# Antibody swaps against a Streptomyces RICIN domain-containing protein

Target, whose residues carry no prefix below: MESPNGAWKITTRSQSYPGRCLASWYADSNTGIGHVYVEPCDSPANWYQQWYENWKGDGMQLVNRQTGLCLDANKEGDVYTHVCNGGDNQIWK

Starting Fv, with heavy (HC) and light (LC) chains each numbered sequentially: VH: QVQLVQSGAEVKKPGASVKVSCKASGYTFTGYPMHWVRQAPGQRLEWMGDIVPSSGNTGYNQKFKGRVTITRDTSASTAYMELSSLRSEDTAVYYCARGEEDGFDSWGQGTLVTVSS VL: DIVMTQSPLSLPVTPGEPASISCRSRQSLVTSNGHTLLAWYLQKPGQSPQLLIYKVSNRASGVPDRFSGSGSGTDFTLKISRVEAEDVGVYYCFQYLTEPATFGGGTKLEIK

Predicted starting complex, target first:
Amino acid sequence: MESPNGAWKITTRSQSYPGRCLASWYADSNTGIGHVYVEPCDSPANWYQQWYENWKGDGMQLVNRQTGLCLDANKEGDVYTHVCNGGDNQIWK
Amino acid sequence: QVQLVQSGAEVKKPGASVKVSCKASGYTFTGYPMHWVRQAPGQRLEWMGDIVPSSGNTGYNQKFKGRVTITRDTSASTAYMELSSLRSEDTAVYYCARGEEDGFDSWGQGTLVTVSS
Amino acid sequence: DIVMTQSPLSLPVTPGEPASISCRSRQSLVTSNGHTLLAWYLQKPGQSPQLLIYKVSNRASGVPDRFSGSGSGTDFTLKISRVEAEDVGVYYCFQYLTEPATFGGGTKLEIK
């Protein structure tokens, strides 16, 4: 779903209720890692629940509106946000 | 040591455009959103929009209805705000501000833009 | 747009006395997970604004503990326990729950 500024909510599907939204809150100042949560969607979505989709070939970079950090993952499968670097772990397919 | 240094004051005629620069130093430019806020004489602060410097994504206050364009040059650690089709009511001080956590923790010194015939 | 209304517009205070500034939003500023996205800024004469308080009650780095914020939902208060001469300026509340982010009309604190 698109906001007026081109940002999107990343939601779970719901048949009877507003879905859950992917959100990211502050980066830890020591690690630069932003925590990622699935939480109830606000209506309208708050900025923590808004993501830009930037296509990079057949994958996409997801940038949190509030923090400016990219959705990232490590080899262990942990998902978080981190400074956008264009690396493969920040390109989602 | 975070510093945001803006370009100098401008005098413009109605209908012209203005582009204000904001050069960042003392931190990683691409790690924080940059916001633009203006203040007309005797008026409240007014949020204009923001940019994510790493990706170039922008968000705008619809009040400006496509007259504002925010850009950046990451190699120069500089953000820009361009306001077109200037009117006398656009006379204001324009600020850049770094977004950090839940606040604008560092602000530029302000750029006075005067629009007069 | 979320309208933010401050009172009073002007607040003359004797040094050493307390001050209280009110901000009211037309809509709740509470996220669905319980965060309240309300901040306070001070703009001293001739200066850029500076962050005082974020998320209602958290002091920004370097802000003296005589500044405190409180409130809930739509009603918020900034308090200064003992006003000092350096506290003069215009105080703004600010919401960033929804786009566009909006400021209150300001409260000018001045010394009697």

All structures and binding outcomes here are computed predictions, not assay measurements.

## LC S to D at position 32; LC A to I at position 101

LC S32 (CDR-L1) hydrogen-bonds to P40 and D42, and LC A101 (CDR-L3) grazes W47. Do these swaps reduce binding?

Result: No, predicted binding holds, and the baseline stays. The pose shifts: the aspartate bonds through its backbone to D42 and S43, and the isoleucine rests on W47. Gains and losses may cancel.

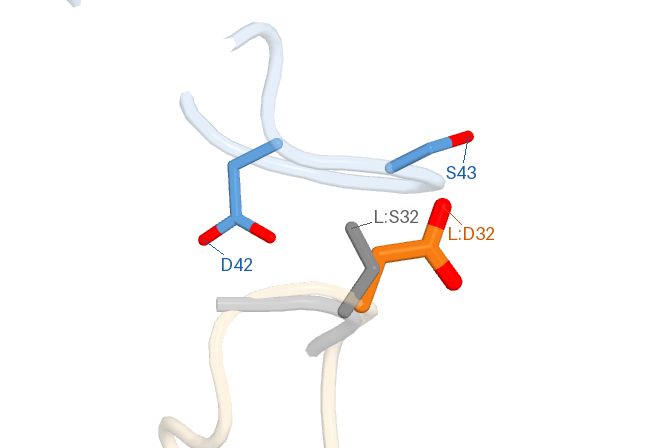
LC S to D at position 32 near D42 and S43, with the old side chain gray (overlaid on the new pose), the new orange and the target blue. Dashes in these pictures mark polar contacts in a single prediction; some don't hold up in repeat predictions, and the text doesn't count them.

## LC T to A at position 31; LC L to R at position 97

LC T31 (CDR-L1) rests on N46, while LC L97 (CDR-L3) skims D42 and A45 to W47. What happens to the interaction?

Result: It is predicted to tighten, and both swaps enter the baseline. The alanine meets W25. The arginine forms a salt bridge with D42 and bonds to the P44 backbone. Charge pairing plausibly helps, though neither swap is tested alone.

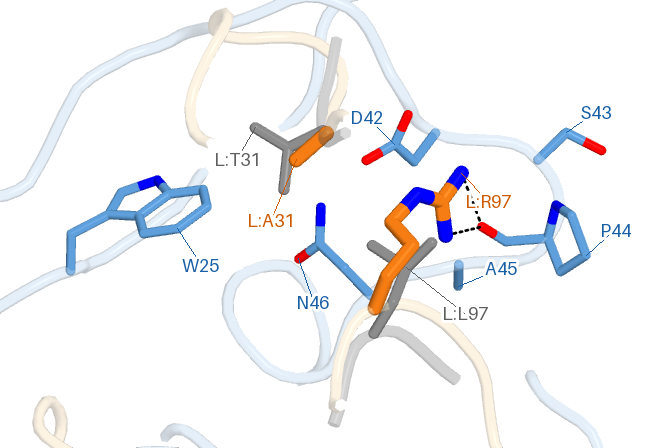
LC T to A at position 31 and L to R at position 97, with W25, D42, P44 and N46.

## LC L to Q at position 37; LC Y to A at position 96

LC L37 (CDR-L1) lies against W25 and Y48, and LC Y96 (CDR-L3) brushes W47 and Y48. Is binding compromised?

Result: Yes, in the model. The glutamine only grazes N46 and Y48, and the alanine has no lasting contact. This aromatic patch probably prefers substantial nonpolar partners.

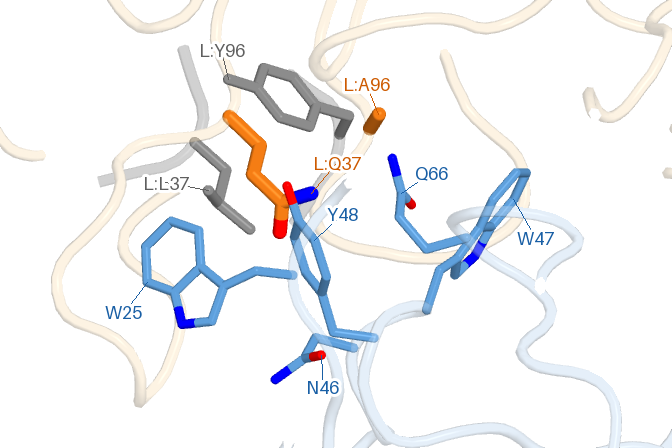
LC L to Q at position 37 and Y to A at position 96, with W25, W47 and Y48.

## HC N to L at position 57; LC S to Y at position 32

HC N57 (CDR-H2) sits against Y52, and LC S32 bonds to P40, D42 and Q49. Would this mutant bind more strongly or more weakly?

Result: Much more weakly, by prediction. No reliable pose emerges, so contacts cannot explain it. A ring may crowd the serine's polar niche.

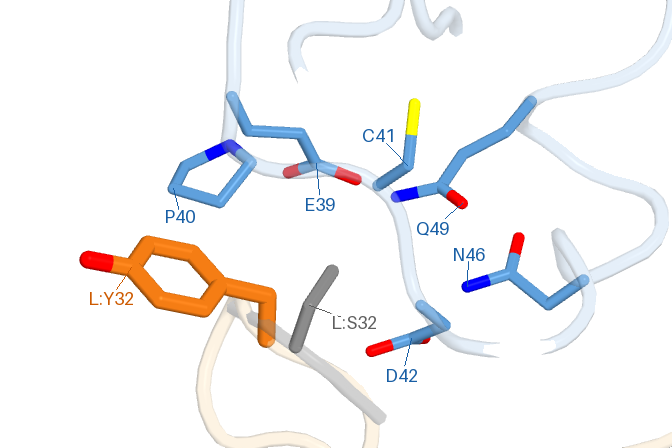
LC S to Y at position 32, with P40, D42 and Q49.

## HC Y to Q at position 32; HC S to D at position 55

HC Y32 (CDR-H1) grazes T67, and HC S55 (CDR-H2) rests on N54. What's the verdict?

Result: Unfavourable, with weaker predicted binding. The glutamine still grazes T67, and the aspartate adds a hydrogen bond to N54. Lost contacts elsewhere, with W47, R65 and Q66, may outweigh the gains.

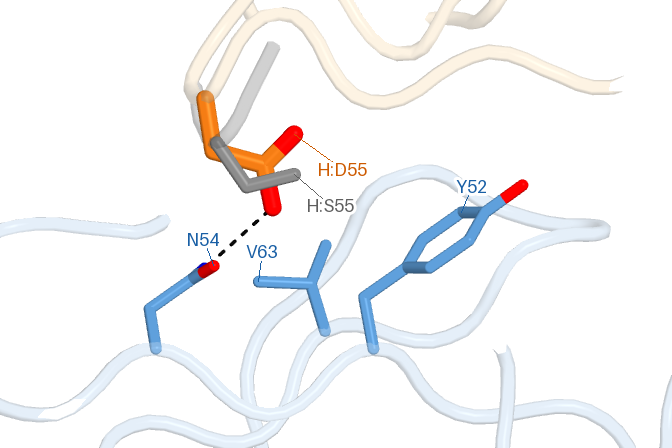
HC S to D at position 55, with Y52, N54 and V63.

## HC G to P at position 31; LC E to N at position 99

HC G31 (CDR-H1) skims T67 and L69. LC E99 (CDR-L3) bonds to N5, rests on W47 and pairs with R65. Do these swaps reduce binding?

Result: Yes, predicted binding falls sharply, with no dependable pose. Asparagine cannot form the salt bridge, and proline may strain the loop.

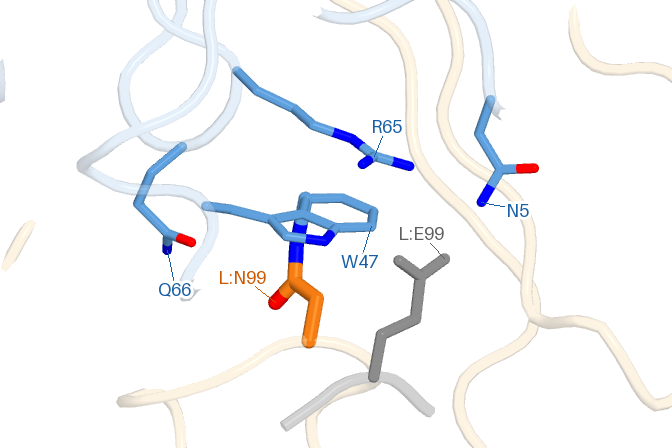
LC E to N at position 99, with N5, W47 and R65.

## HC D to S at position 50; HC N to Q at position 57

In CDR-H2, HC D50 bonds to W47 and pairs with R65, while HC N57 contacts Y52. What happens to the interaction?

Result: It is predicted to loosen greatly, and the pose is uncertain. Removing one of R65's acidic partners could contribute, as could lengthening the amide.

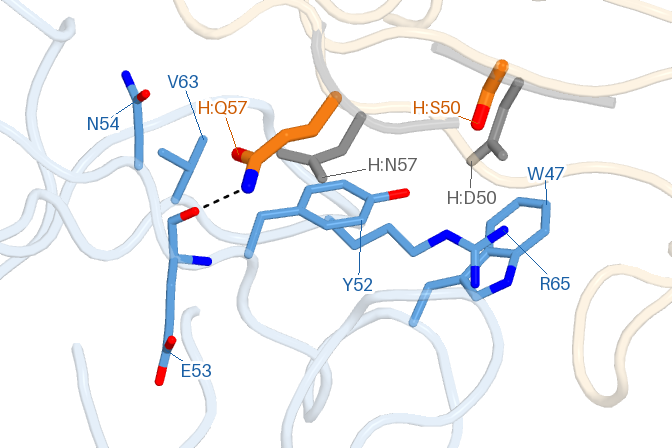
HC D to S at position 50 and N to Q at position 57, with W47, Y52 and R65.

## HC D to L at position 50; LC N to S at position 33

HC D50 engages W47 and R65, and LC N33 (CDR-L1) leans on W25. Is binding compromised?

Result: Yes, computed binding weakens. The leucine rests on W47, and the serine merely brushes E39. Nonpolar contact apparently fails to replace the lost salt bridge and W25 packing.

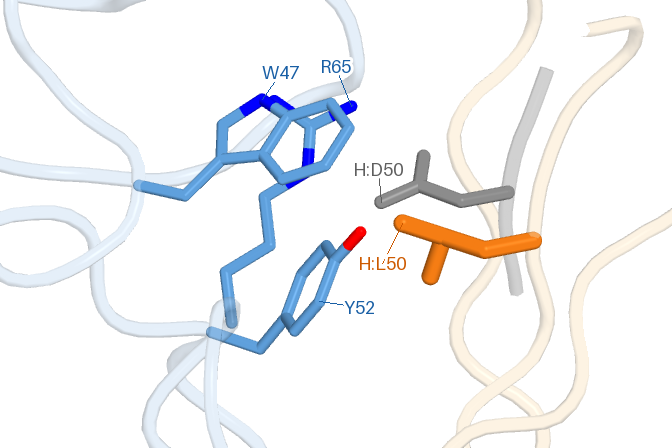
HC D to L at position 50, with W47 and R65.

## LC S to F at position 32; LC Y to F at position 96

LC S32 bonds to P40, D42 and Q49, while LC Y96 grazes W47 and Y48. Would you expect a stronger or weaker binder?

Result: Weaker, the model says. LC F96 settles on W47. LC F32 keeps the backbone bond to D42 but loses P40 and Q49, probably for want of a small polar side chain.

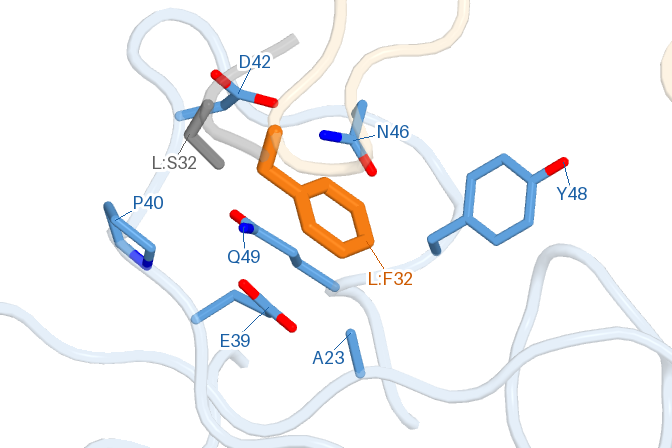
LC S to F at position 32, with P40, D42 and Q49.

## HC E to Y at position 101; LC V to L at position 56

HC E101 (CDR-H3) touches Y26 and bonds to A27 and Y48. LC V56 (CDR-L2) makes no lasting contact. What's the verdict?

Result: Favourable: predicted binding improves, and both swaps join the baseline. The tyrosine lies against S24 to A27, T67 and L69, hydrogen-bonds to S24 and T81, and keeps the backbone bond to Y48. The leucine stays clear of the target. A ring with a polar tip likely suits this pocket, although the swaps are not separated.

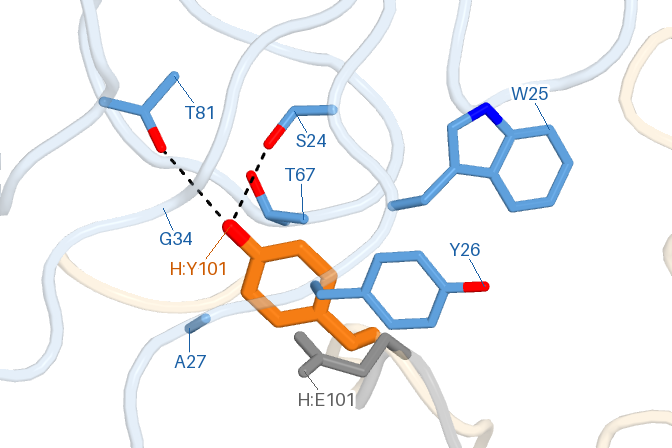
HC E to Y at position 101, with S24 to A27, T67 and T81.

## HC T to E at position 58; HC Y to Q at position 101

HC T58 (CDR-H2) brushes Y52, and HC Y101 fills the pocket between S24 and T81. Do these swaps reduce binding?

Result: Yes, modelled binding drops. The glutamate skims N5 and Y52, and the glutamine only grazes Y26. Vacating the pocket is a likely cost.

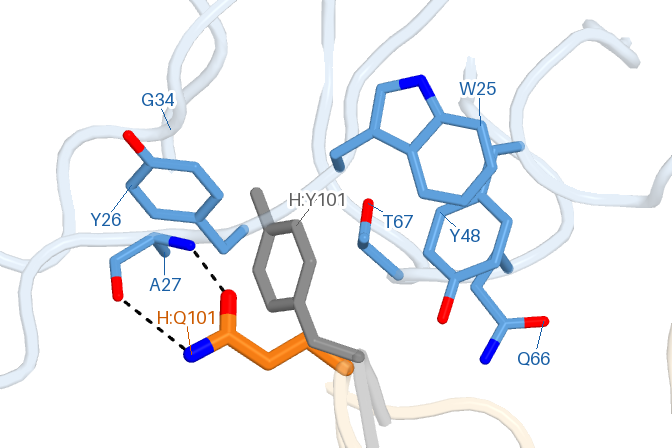
HC Y to Q at position 101, with W25, Y26 and T67.

## HC Y to S at position 101; LC R to W at position 97

HC Y101 occupies its pocket, and LC R97 holds D42 and P44. What happens to the interaction?

Result: It loosens greatly in the prediction. The serine makes only backbone bonds, to Y48 and Q66, and the tryptophan rests on P44. Losing both ring packing and a salt bridge probably compounds the damage.

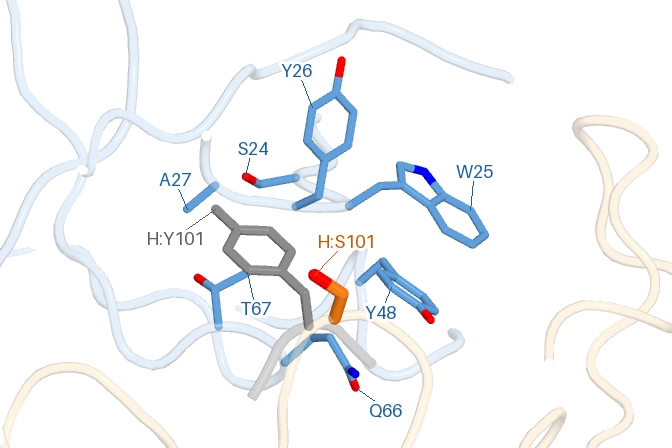
HC Y to S at position 101, with S24, Y48 and Q66.

## HC N to A at position 57; LC L to V at position 37

HC N57 contacts Y52, and LC L37 spans W25 and Y48. Is binding compromised?

Result: Yes, severely, by prediction. The alanine still meets Y52, but the valine loses steady contact, perhaps being too short. HC Y101 also loses its S24 bond and W25 packing.

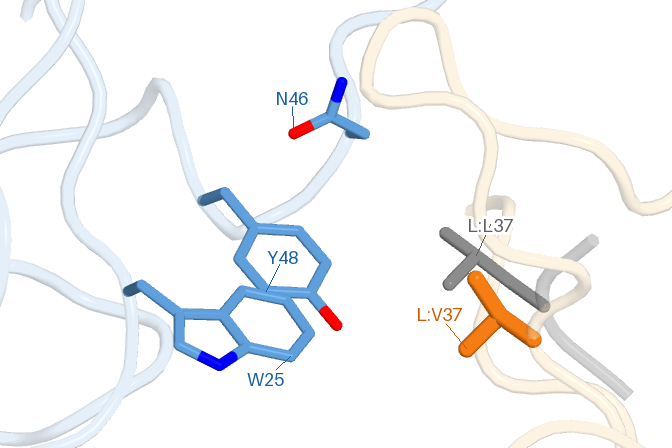
LC L to V at position 37, with W25 and Y48.

## HC P to Y at position 33; LC K to F at position 55

HC P33 (CDR-H1) rests on Q66 and T67. LC K55 (CDR-L2) lies against W25 and Y48 and bonds to the W25 backbone. Would this binder be stronger or weaker?

Result: Weaker, as modelled. The tyrosine adds hydrogen bonds to R65, but the phenylalanine keeps only W25 packing, and HC V52 leaves Y52 and R65. Those losses may dominate.

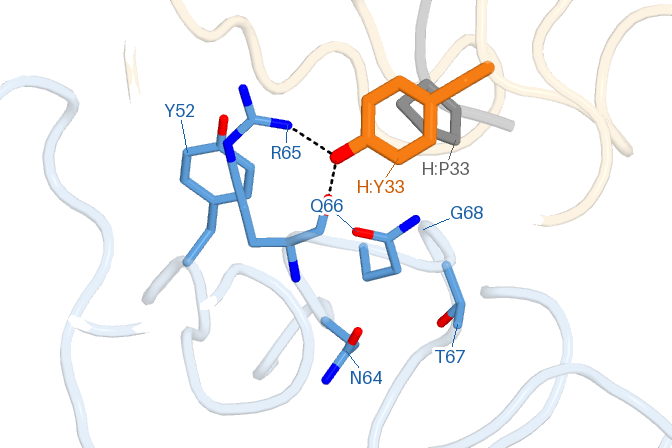
HC P to Y at position 33, with R65, Q66 and T67.

## HC Y to K at position 101; LC E to L at position 99

HC Y101 fills its pocket, while LC E99 touches W47 and pairs with R65. What's the verdict?

Result: Very unfavourable, with far weaker predicted binding. The lysine makes just a backbone bond to Q66. The leucine touches W47 and R65 without pairing charges. Both losses probably matter.

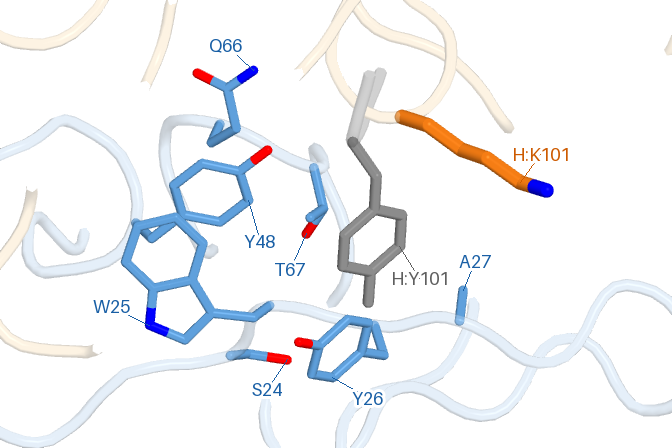
HC Y to K at position 101, with S24, Y26 and Q66.

## HC Y to L at position 101; LC E to D at position 99

HC Y101 bonds to S24 and T81 from its pocket, and LC E99 engages W47 and R65. Do these swaps reduce binding?

Result: Yes, predicted binding declines. The aspartate keeps the salt bridge and bonds to W47. The leucine contacts W25 to A27 and T67 but misses S24, L69 and T81, suggesting that nonpolar bulk alone falls short.

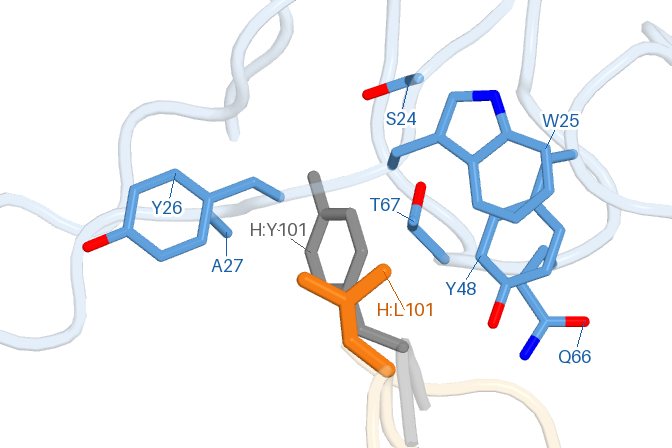
HC Y to L at position 101, with S24 to A27 and T67.

## HC G to I at position 31; HC N to D at position 57

HC G31 skims T67 to L69 and V83, and HC N57 rests on Y52. What happens to the interaction?

Result: It is predicted to loosen greatly, without a trustworthy pose to show why. Isoleucine may crowd the glycine's space, or the new charge may fit poorly.

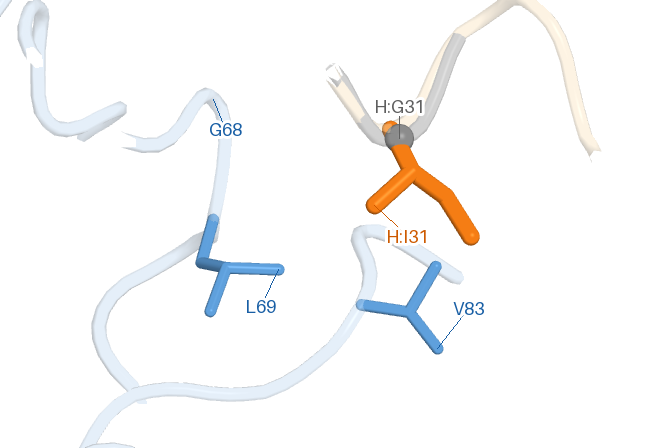
HC G to I at position 31, overlaid on the baseline pose, with G68, L69 and V83.

## HC Y to E at position 101; LC Y to H at position 96

HC Y101 sits in its pocket, and LC Y96 rests on Y48. Is binding compromised?

Result: Yes, computed binding weakens. The histidine contacts W47 and Y48, but the restored glutamate only brushes Y26, again pointing to the vacated pocket.

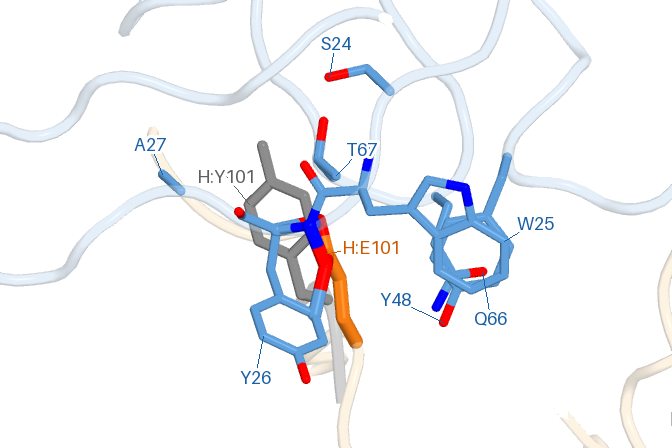
HC Y to E at position 101, with S24, Y26 and T67.

## What the predictions favor

The best design carries HC Y101 with LC A31, L56 and R97. Its predicted binding is far better than the start's, with moderate confidence in the interface.

Final sequence: VH: QVQLVQSGAEVKKPGASVKVSCKASGYTFTGYPMHWVRQAPGQRLEWMGDIVPSSGNTGYNQKFKGRVTITRDTSASTAYMELSSLRSEDTAVYYCARGEYDGFDSWGQGTLVTVSS VL: DIVMTQSPLSLPVTPGEPASISCRSRQSLVASNGHTLLAWYLQKPGQSPQLLIYKLSNRASGVPDRFSGSGSGTDFTLKISRVEAEDVGVYYCFQYRTEPATFGGGTKLEIK

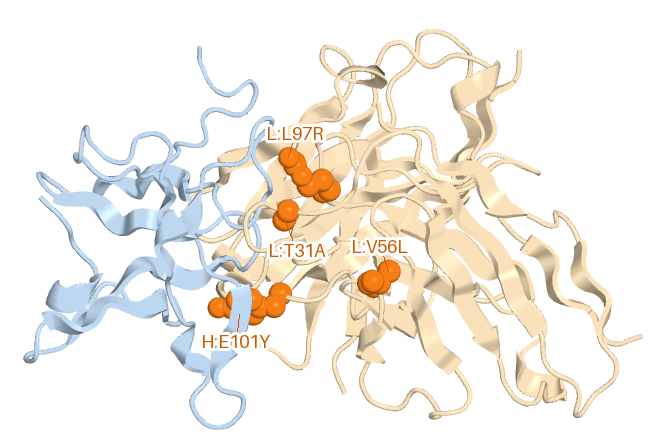
The final complex, with the target pale blue, the binder pale orange and changed side chains as orange spheres.

Swaps always come in pairs, so individual preferences are inferences. The predictions favor tyrosine at HC 101, packing along S24 to A27 and bonding to S24 and T81. They favor complementary charges: arginine at LC 97 for D42, and acids at HC 50 and LC 99 for R65. Around W25 and Y48, they favor LC L37, K55 and Y96.

They disfavor rings in place of the small, polar LC S32, neutralizing the salt bridges, and replacing HC G31 or N57. An added hydrogen bond does not by itself assure better predicted binding.